Our starting design is a nanobody, a single antibody domain of 116 residues, docked on the hydrogenase maturation protease of an Acidobacteriota bacterium. Nothing here comes from the lab: the structures are modelled, and each effect is called from how a structure prediction model scores the interface.

Target sequence: MRTLVGAVGYRNLRDFSAAFSVLDRVAAELRPGTPASELYDKSDHRRIKTEDGEIVLEDVSYNPVAVVQWLQALPIEERFERVILISSLARGRTPGLVSEYRWDGDVPPDDEVQQAITEAVTGIIALENTIVIGGYFKALPAEVVIIEIEPLDHAFGPELSAPVSAAIAPLAERVRRLAALPAAIDDVVVARLPRRHAEKACTP
Starting design: EVQLVESGGGLVQAGGSLRLSCAASGSIFSFSQVGWYRQAPGKQRVVVASIIGLGKTFYSNSVKGRFTISRDNAKNTVYLQMNSLKPEDTAVYYCWLGGFRGRSYWGQGTQVTVSS

A model of the two together, with the target as the first chain:
Amino acid sequence: MRTLVGAVGYRNLRDFSAAFSVLDRVAAELRPGTPASELYDKSDHRRIKTEDGEIVLEDVSYNPVAVVQWLQALPIEERFERVILISSLARGRTPGLVSEYRWDGDVPPDDEVQQAITEAVTGIIALENTIVIGGYFKALPAEVVIIEIEPLDHAFGPELSAPVSAAIAPLAERVRRLAALPAAIDDVVVARLPRRHAEKACTP
Amino acid sequence: EVQLVESGGGLVQAGGSLRLSCAASGSIFSFSQVGWYRQAPGKQRVVVASIIGLGKTFYSNSVKGRFTISRDNAKNTVYLQMNSLKPEDTAVYYCWLGGFRGRSYWGQGTQVTVSS
């Protein structure tokens, strides 16, 4: 099984960087000696062979249209069967709370897709926009898992808040299982994407 | 694939100004973040300023109000205008591009020395 584990976030915005910390920990646990996320740019550190497949760890915090173009350009044998996207999103939950769901694959109406594309080309990087654009262009597999970490603090600086920092290790273990085990998806609740006007993500 | 070259460092008296430049060998448009880090002698490298997306700027508390980060995508160049320099600003300054397919790129660094 080929799995993409994608981090969406902003470096040096405290809890908005949390997804990179999860990727770093997953990489370190699967490849001991892996350096910190801000120095994690060696090609060998992004691809981890498993017994029956491969796990790809990727920073997908760039232009959502460019992310989708990358996915569309993959040869058939390199396409992912599962995509796990991790982001820190402020939704008024308890800080450090981790929420996960499998996307139901329901692409919103064309006007919302057009808005997601407009936001992407103006430099807004939001997890939902990557999913909406990717779904619209059929660039995503059937198995898309979304993981949200509730932030406490997103001031400028490198350090995670205490509750978000405490969530990293358990989440990294969960992500490793979801990425490696085909059956791990079976207990993930299926849900639709939150609607744009009711759950607008806090982004810088 | 992308190489970064810093320039504009040097020796300056406290209260003075310097402008650092970081020229990239390729397009910087695809990177979600650009920034400047510094490393003082015997200390770890720390971030001082960043641009996120096409325009939001962020500064550490120690440089806020004194330093200004900017980028010129047409010239593939990132700048750091440093005003009201203090001896505490003495460090090697590194340009950084990040957030493109798990890749970060660092320059070689430029020395800034602020005499009292």

How does the nanobody sit? Binder residues are numbered straight along the chain. In its first loop (CDR1), Q33 rests on the target's Y10 and R11, and its side chain hydrogen-bonds to R11's backbone. In the second loop (CDR2), I52 and F58 cover the target's L13, with Y10 beside I52 and F156 beside F58. In the third loop (CDR3), W96 lies on R11, F100 on Y62, and R101 forms a salt bridge with E58 while pairing backbone to backbone with D59. From the framework, Y37 hydrogen-bonds to N12.

### Mutant 1: F100 and G102

Q: What happens to affinity for the target when F100→W and G102→S are introduced into the binder?

A: Affinity is predicted to rise. Both CDR3 mutations join the parent sequence. W100 stays on the target's Y62, as F100 did. G102 had little contact; S102 hydrogen-bonds to E58 and to L57's backbone, and its own backbone bonds to Y40. Nearby, R103 gains a salt bridge with D44. Serine's polar side chain probably helps, though the two mutations aren't separated.

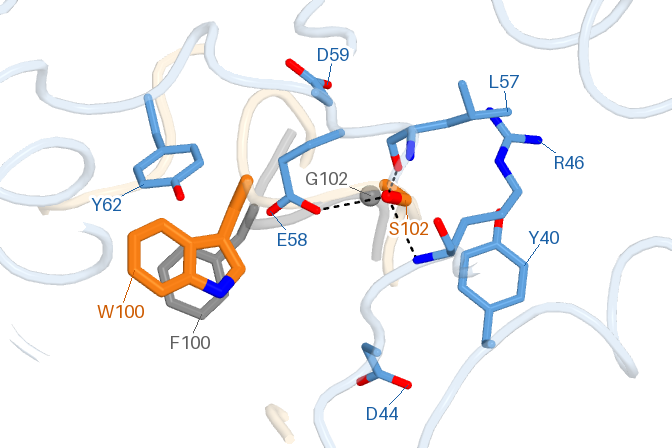
F100→W and G102→S near the target's Y40, E58 and Y62, with old side chains gray, new ones orange and target residues blue. These views use one predicted model apiece and draw its polar contacts as dashes; some don't hold up in repeat predictions, and the text doesn't count them.

### Mutant 2: G53, K56 and W100

Q: Do G53→S, K56→R and W100→F together strengthen or weaken the complex with the target?

A: They weaken it, by prediction, so the parent sequence stays. In CDR2, S53 gains a hydrogen bond to G123's backbone, but R56 loses K56's contact with P204. In CDR3, F100 still covers Y62, while neighbouring S102 loses its bonds to Y40 and L57. Those losses may outweigh the gain; which mutation is to blame stays open.

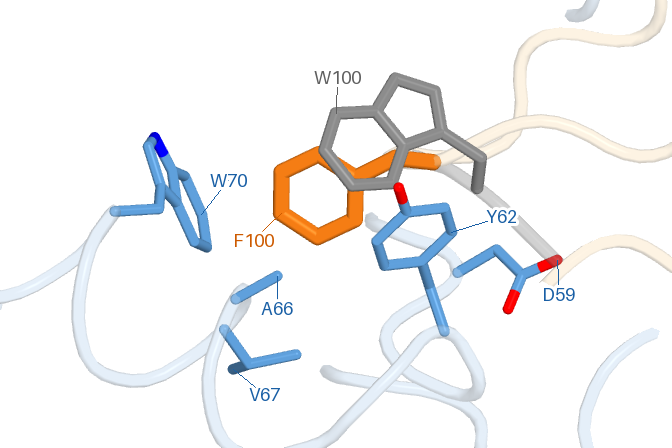
W100→F near the target's Y62, V67 and W70.

### Mutant 3: S32 and K56

Q: I'm worried S32→K with K56→R might wreck binding. Should I be?

A: Yes, binding is predicted to worsen, and the parent sequence is kept. That may surprise you: in CDR1, S32 had only slight contact, whereas K32 forms a salt bridge with the target's D59 and hydrogen-bonds to S61. R56 still sits on P204. But S102 again loses its bonds to Y40 and L57, and R103 leaves Y40. The new charge pair seemingly doesn't repay what CDR3 gives up.

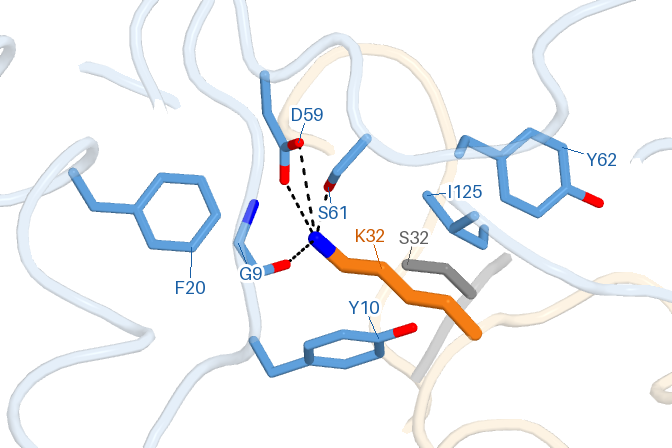
S32→K near the target's G9, D59 and S61.

### Mutant 4: Q33 and G99

Q: Does combining Q33→V with G99→I strengthen the binding of the binder to the target?

A: No, binding is predicted to get much weaker, and the parent sequence stands. The model finds no placement it trusts, so there are no new contacts to read. We do know what was at stake: Q33's side chain bonds to R11's backbone, and valine cannot hydrogen-bond through its side chain. That is a likely part of the loss, but G99→I, in CDR3 near D59 and Y62, could share it.

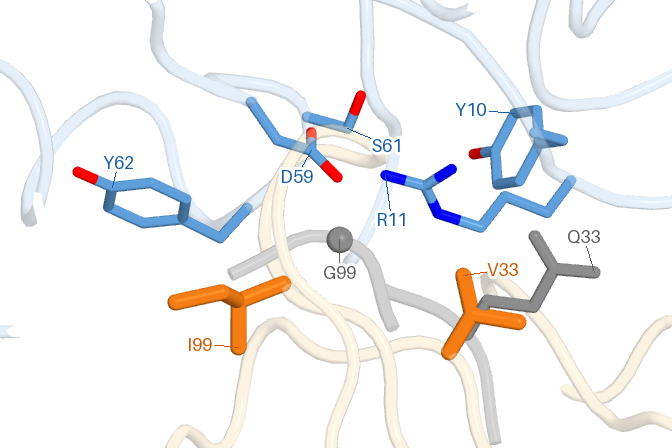
Q33→V and G99→I laid onto the earlier design's pose, near the target's Y10, R11 and Y62.

### Mutant 5: I52 and S102

Q: For binding to the target, is the I52→W, S102→T variant an upgrade or a downgrade?

A: A downgrade, and a large one by prediction; the parent sequence is unchanged. I52 sits in CDR2 against the target's Y10 and L13, and S102 holds Y40, L57 and E58 from CDR3. No reliable pose emerges for the variant. Tryptophan is much bulkier than isoleucine and may not fit, while threonine keeps serine's hydroxyl, but the pair was tested only together.

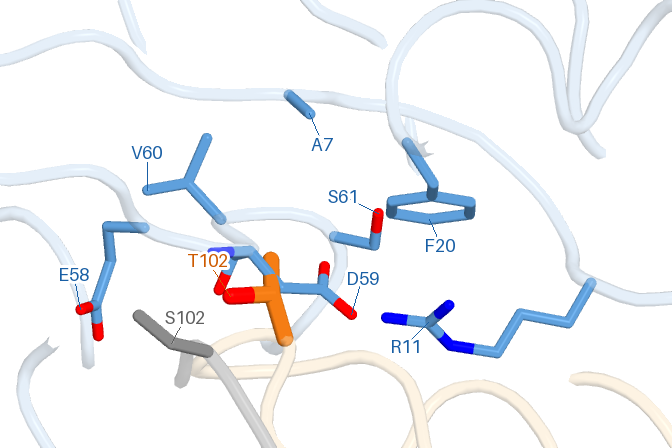
S102→T laid onto the earlier design's pose, near the target's R11, E58 and D59.

### Mutant 6: Q33 and Y59

Q: Do Q33→W and Y59→I reduce binding to the target?

A: Yes, the prediction is a large reduction, and the parent sequence remains. The complex has no dependable pose. Q33 is the CDR1 residue on Y10 and R11; tryptophan is far larger and lacks glutamine's amide, a plausible cause. Y59, in CDR2, only grazes F156, so it looks the lesser suspect, though it isn't cleared.

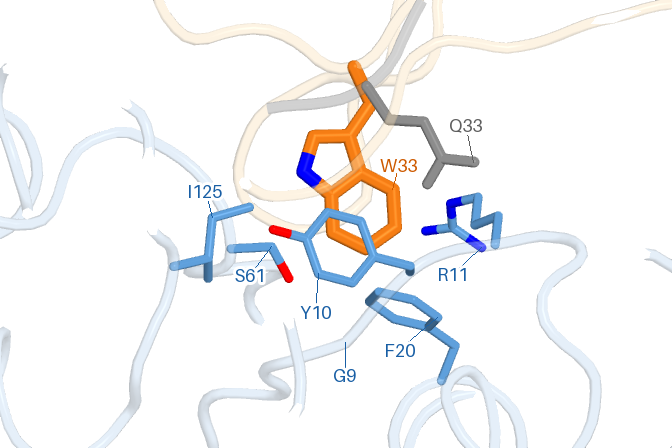
Q33→W laid onto the earlier design's pose, near the target's Y10, R11 and I125.

### Mutant 7: K56, W100 and R103

Q: What happens to affinity when K56→I, W100→F and R103→A go in together?

A: Affinity is predicted to fall sharply, so none of them is carried forward. The parent's K56 touches P204, W100 covers Y62, and R103 makes a salt bridge with the target's D44. Alanine has no charge to offer D44, which may contribute. With the pose uncertain and three mutations at once, the contacts can't apportion the damage.

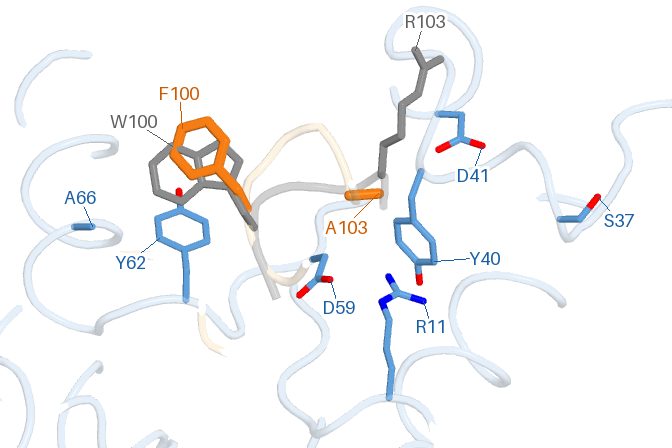
W100→F and R103→A near the target's Y40, D41 and Y62.

### Mutant 8: F29, I52 and R103

Q: Does the trio F29→I, I52→L and R103→T strengthen or weaken the complex?

A: It does neither, by prediction: the result is about level, and the parent sequence stays. Position 29, in CDR1, has no steady target contact before or after. L52 keeps Y10 and trades L13 for P204. T103 gives up the salt bridge with D44, and Y105 loses its hydrogen bond there, yet L54 now reaches I124. Leucine is close to isoleucine in size and greasiness, which probably explains why position 52 tolerates it.

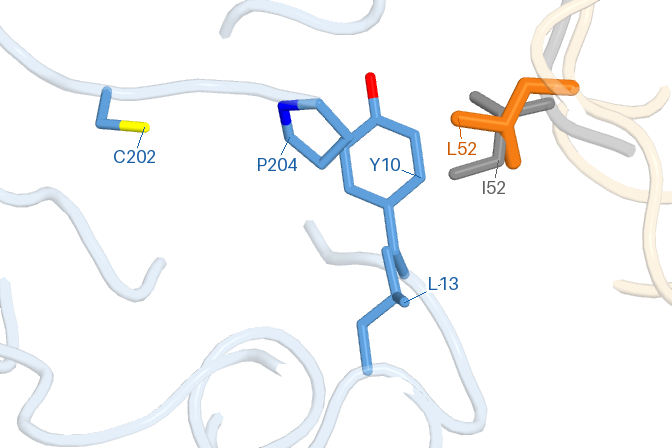
I52→L near the target's Y10, L13 and P204.

### Mutant 9: L54 and G99

Q: I'm worried L54→K plus G99→H might wreck binding. Should I be?

A: Yes, binding is predicted to worsen greatly, and the parent sequence holds its place. L54, in CDR2, lightly touches the target's T122; G99, in CDR3, lightly touches D59, S61 and Y62. Neither contact looks vital, and the variant's pose is too uncertain to read. One possibility is that glycine's place has no room for a larger side chain; the contacts alone don't settle it.

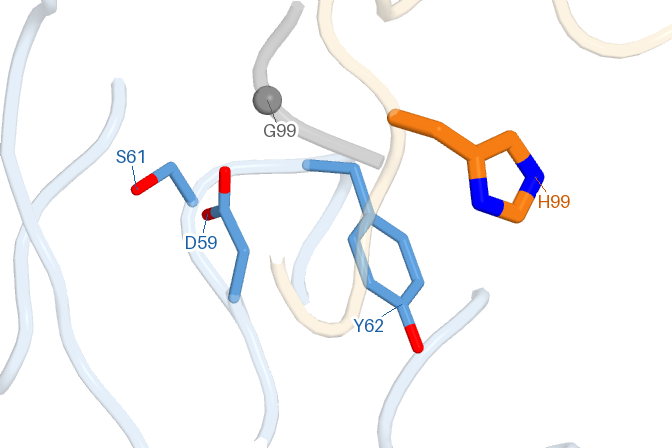
G99→H laid onto the earlier design's pose, near the target's D59, S61 and Y62.

### Mutant 10: R101 and R103

Q: Does R101→K with R103→V strengthen binding to the target?

A: No, binding is predicted to become far weaker; the parent sequence survives. In CDR3, R101 lies against H45 and E58, and its side chain bonds to S43's backbone. Lysine keeps the positive charge but not arginine's broad, multi-donor head. Valine, meanwhile, cannot make R103's salt bridge with D44. Either loss could matter, and no trustworthy pose tells us which.

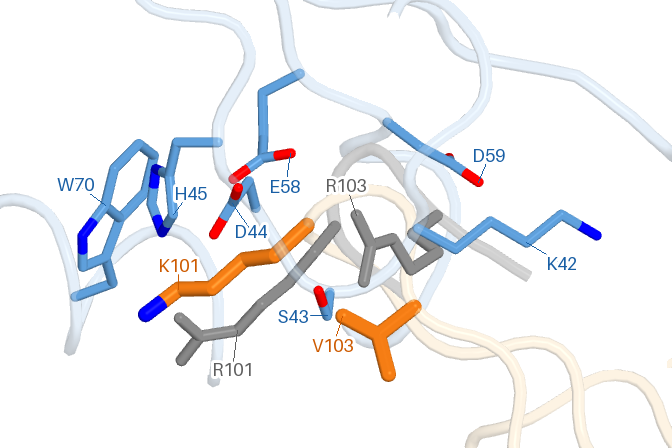
R101→K and R103→V near the target's S43, D44 and E58.

### Mutant 11: Q33 and R101

Q: Is the Q33→V, R101→S variant an upgrade or a downgrade?

A: A marked downgrade, by prediction, and the parent sequence is untouched. Two anchors change at once: Q33 on R11, and R101 on S43, H45 and E58. Valine loses the amide; serine is short and uncharged. Each probably costs something, but the model offers no firm pose from which to divide the bill.

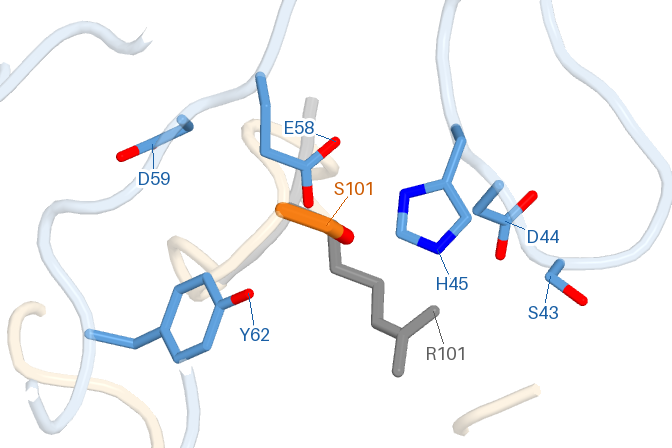
R101→S laid onto the earlier design's pose, near the target's S43, H45 and E58.

### Mutant 12: F29, W96 and R103

Q: Do F29→I, W96→T and R103→Y reduce binding to the target?

A: Yes, they are predicted to reduce it, and the parent sequence is retained. I29 touches nothing steadily, just like F29. In CDR3, W96 lay on the target's R11, and T96 loses that contact. Y103 only brushes Y40 and no longer pairs with D44. Threonine's small side chain offers far less surface than tryptophan's, a likely share of the cost.

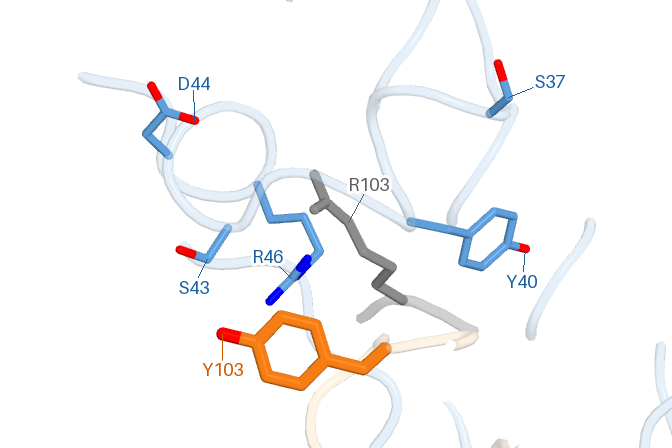
R103→Y near the target's Y40, D44 and R46.

### Mutant 13: R101 and Y105

Q: What happens to affinity when R101→V and Y105→R are introduced?

A: Affinity is predicted to drop steeply, and the parent sequence stays put. Valine can't replace R101's charge or its side-chain bond to S43's backbone. Y105, also in CDR3, hydrogen-bonds to the target's D44; arginine there would carry a charge opposite to D44's, so the loss at 101 seems the likelier cause. The pose is too unsure to confirm it.

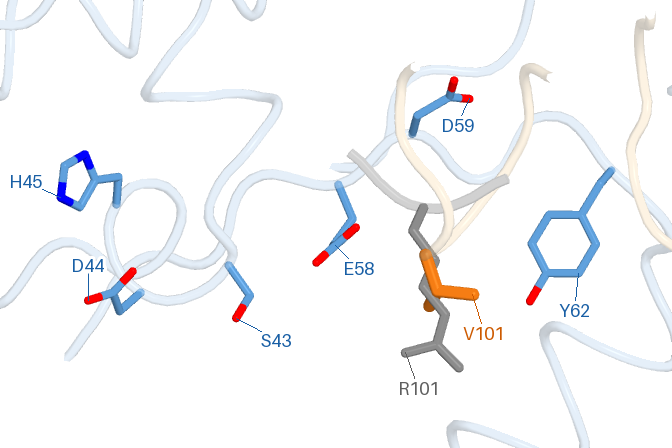
R101→V near the target's S43, H45 and E58.

### Mutant 14: S32, G53 and L54

Q: Do S32→K, G53→S and L54→I strengthen or weaken the complex?

A: They strengthen it, with a large predicted gain, and all three join the parent sequence. In CDR2, S53 hydrogen-bonds to G123's backbone and touches I125, while I54 settles on G123 and I124. In CDR1, K32 makes no steady contact, but its neighbour F31 now meets N63, V121 and G123. K56 lets go of P204. The fuller contact around G123 probably drives the gain, though credit belongs to the trio.

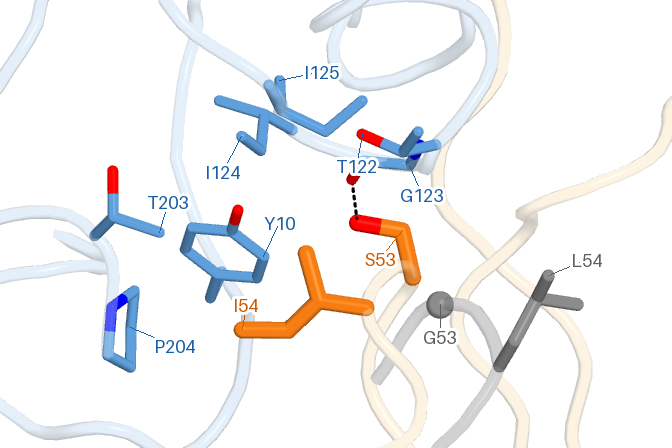
L54→I and G53→S near the target's G123, I124 and I125, with the old binder laid onto the new pose.

### Mutant 15: S53 and Y105

Q: I'm worried S53→W and Y105→E might wreck binding. Should I be?

A: Yes, a severe loss is predicted, and the parent sequence is kept. W53 actually touches more: Y10, G123, I124 and I125. But the binder shifts, and F31 loses N63, V121 and G123. E105 no longer bonds to D44, and two negative charges there would repel. Tryptophan's bulk may cause the shift, but the pair isn't separated.

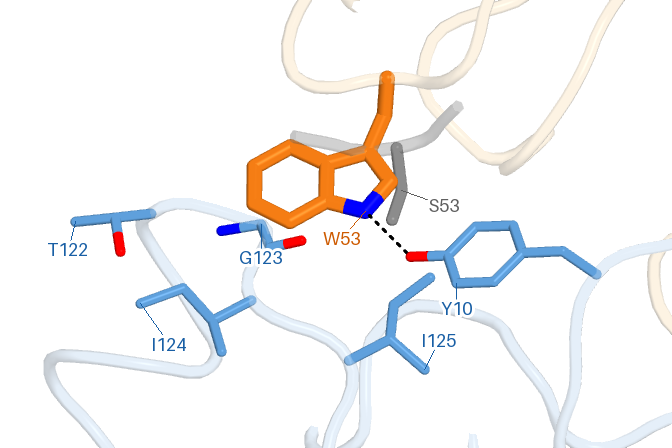
S53→W near the target's Y10, G123 and I125.

### Mutant 16: S102 and R103

Q: Does S102→D with R103→V strengthen the binding of the binder to the target?

A: No, binding is predicted to be much weaker, and the parent sequence remains. D102 gains a salt bridge with the target's R11 but also lies near D59, a like charge. V103 loses the pairing with D44. The pose shifts, and F31 drops N63 and V121. Swapping a positive charge for a negative one beside acidic residues is a reasonable suspect.

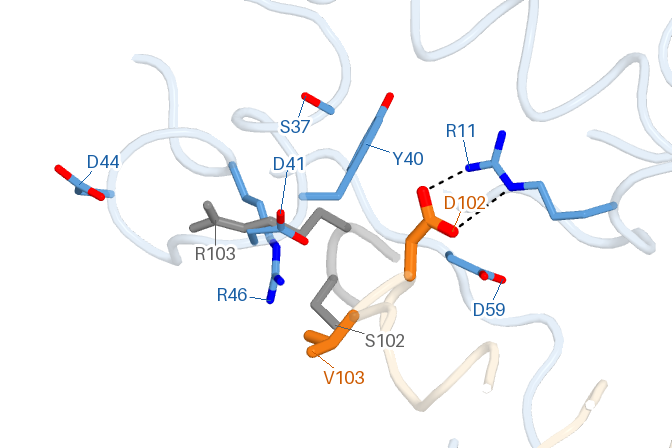
S102→D and R103→V near the target's R11, D44 and D59.

### Mutant 17: F31 and I52

Q: Is the F31→R, I52→S variant an upgrade or a downgrade?

A: A downgrade, again large by prediction, so the parent sequence is not replaced. F31 covers N63, V121, T122 and G123 from CDR1; I52 covers Y10 and P204 from CDR2. Both mutations swap a greasy side chain for a polar one, which probably strips away hydrophobic contact. No settled pose shows how much each costs.

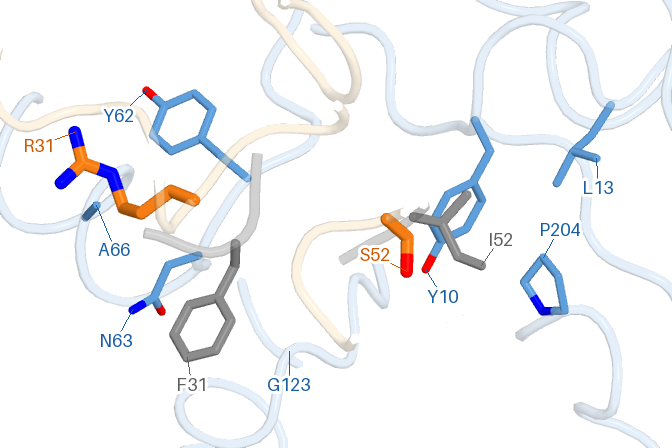
F31→R and I52→S laid onto the earlier design's pose, near the target's Y10, N63 and G123.

### Where the parent sequence ends up

The overall best is mutant 14: the starting design plus S32→K, G53→S, L54→I, F100→W and G102→S. It is predicted to bind far better than the start, with moderate confidence in its modelled interface.

Final design: EVQLVESGGGLVQAGGSLRLSCAASGSIFSFKQVGWYRQAPGKQRVVVASIISIGKTFYSNSVKGRFTISRDNAKNTVYLQMNSLKPEDTAVYYCWLGGWRSRSYWGQGTQVTVSS

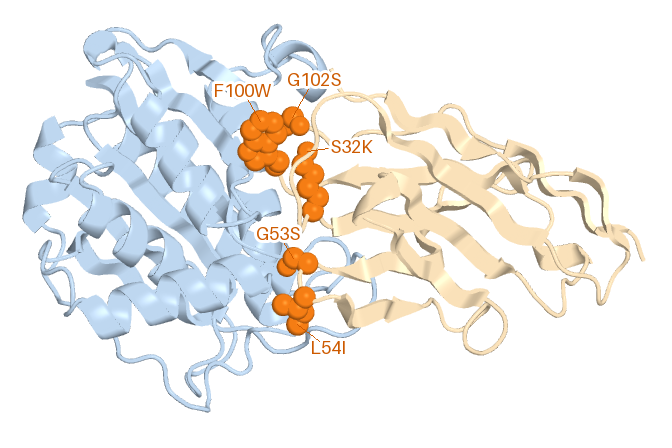
The whole final complex, target pale blue and binder pale orange, with the side chains that differ from the start as orange spheres.

### What this target wants from a binder

So what do the predictions favor? Around the target's G123, they favor a snug, mostly greasy cover: an aromatic at 31, a small serine at 53 and isoleucine at 54. At 52, next to Y10, a mid-sized aliphatic works: leucine holds level, while variants with tryptophan or serine fail. Keep glutamine at 33, facing R11; both replacements sit in failed pairs.

In CDR3, keep arginine at 101, since lysine, serine and valine all appear in large losses. Keep W96 on R11 and an aromatic on Y62 at 100, where tryptophan is the safer choice. Serine suits 102. A positive charge at 103 pairs with D44, but threonine in a level variant suggests it isn't essential. Y105 also meets D44, and both its replacements sit in failures.

What should you avoid? Bulk at 53, negative charge near D44 and D59, and side chains at G99 all look risky. So does changing K56, which features only in losing combinations. Since every mutant combined mutations, treat these as leads to test one at a time.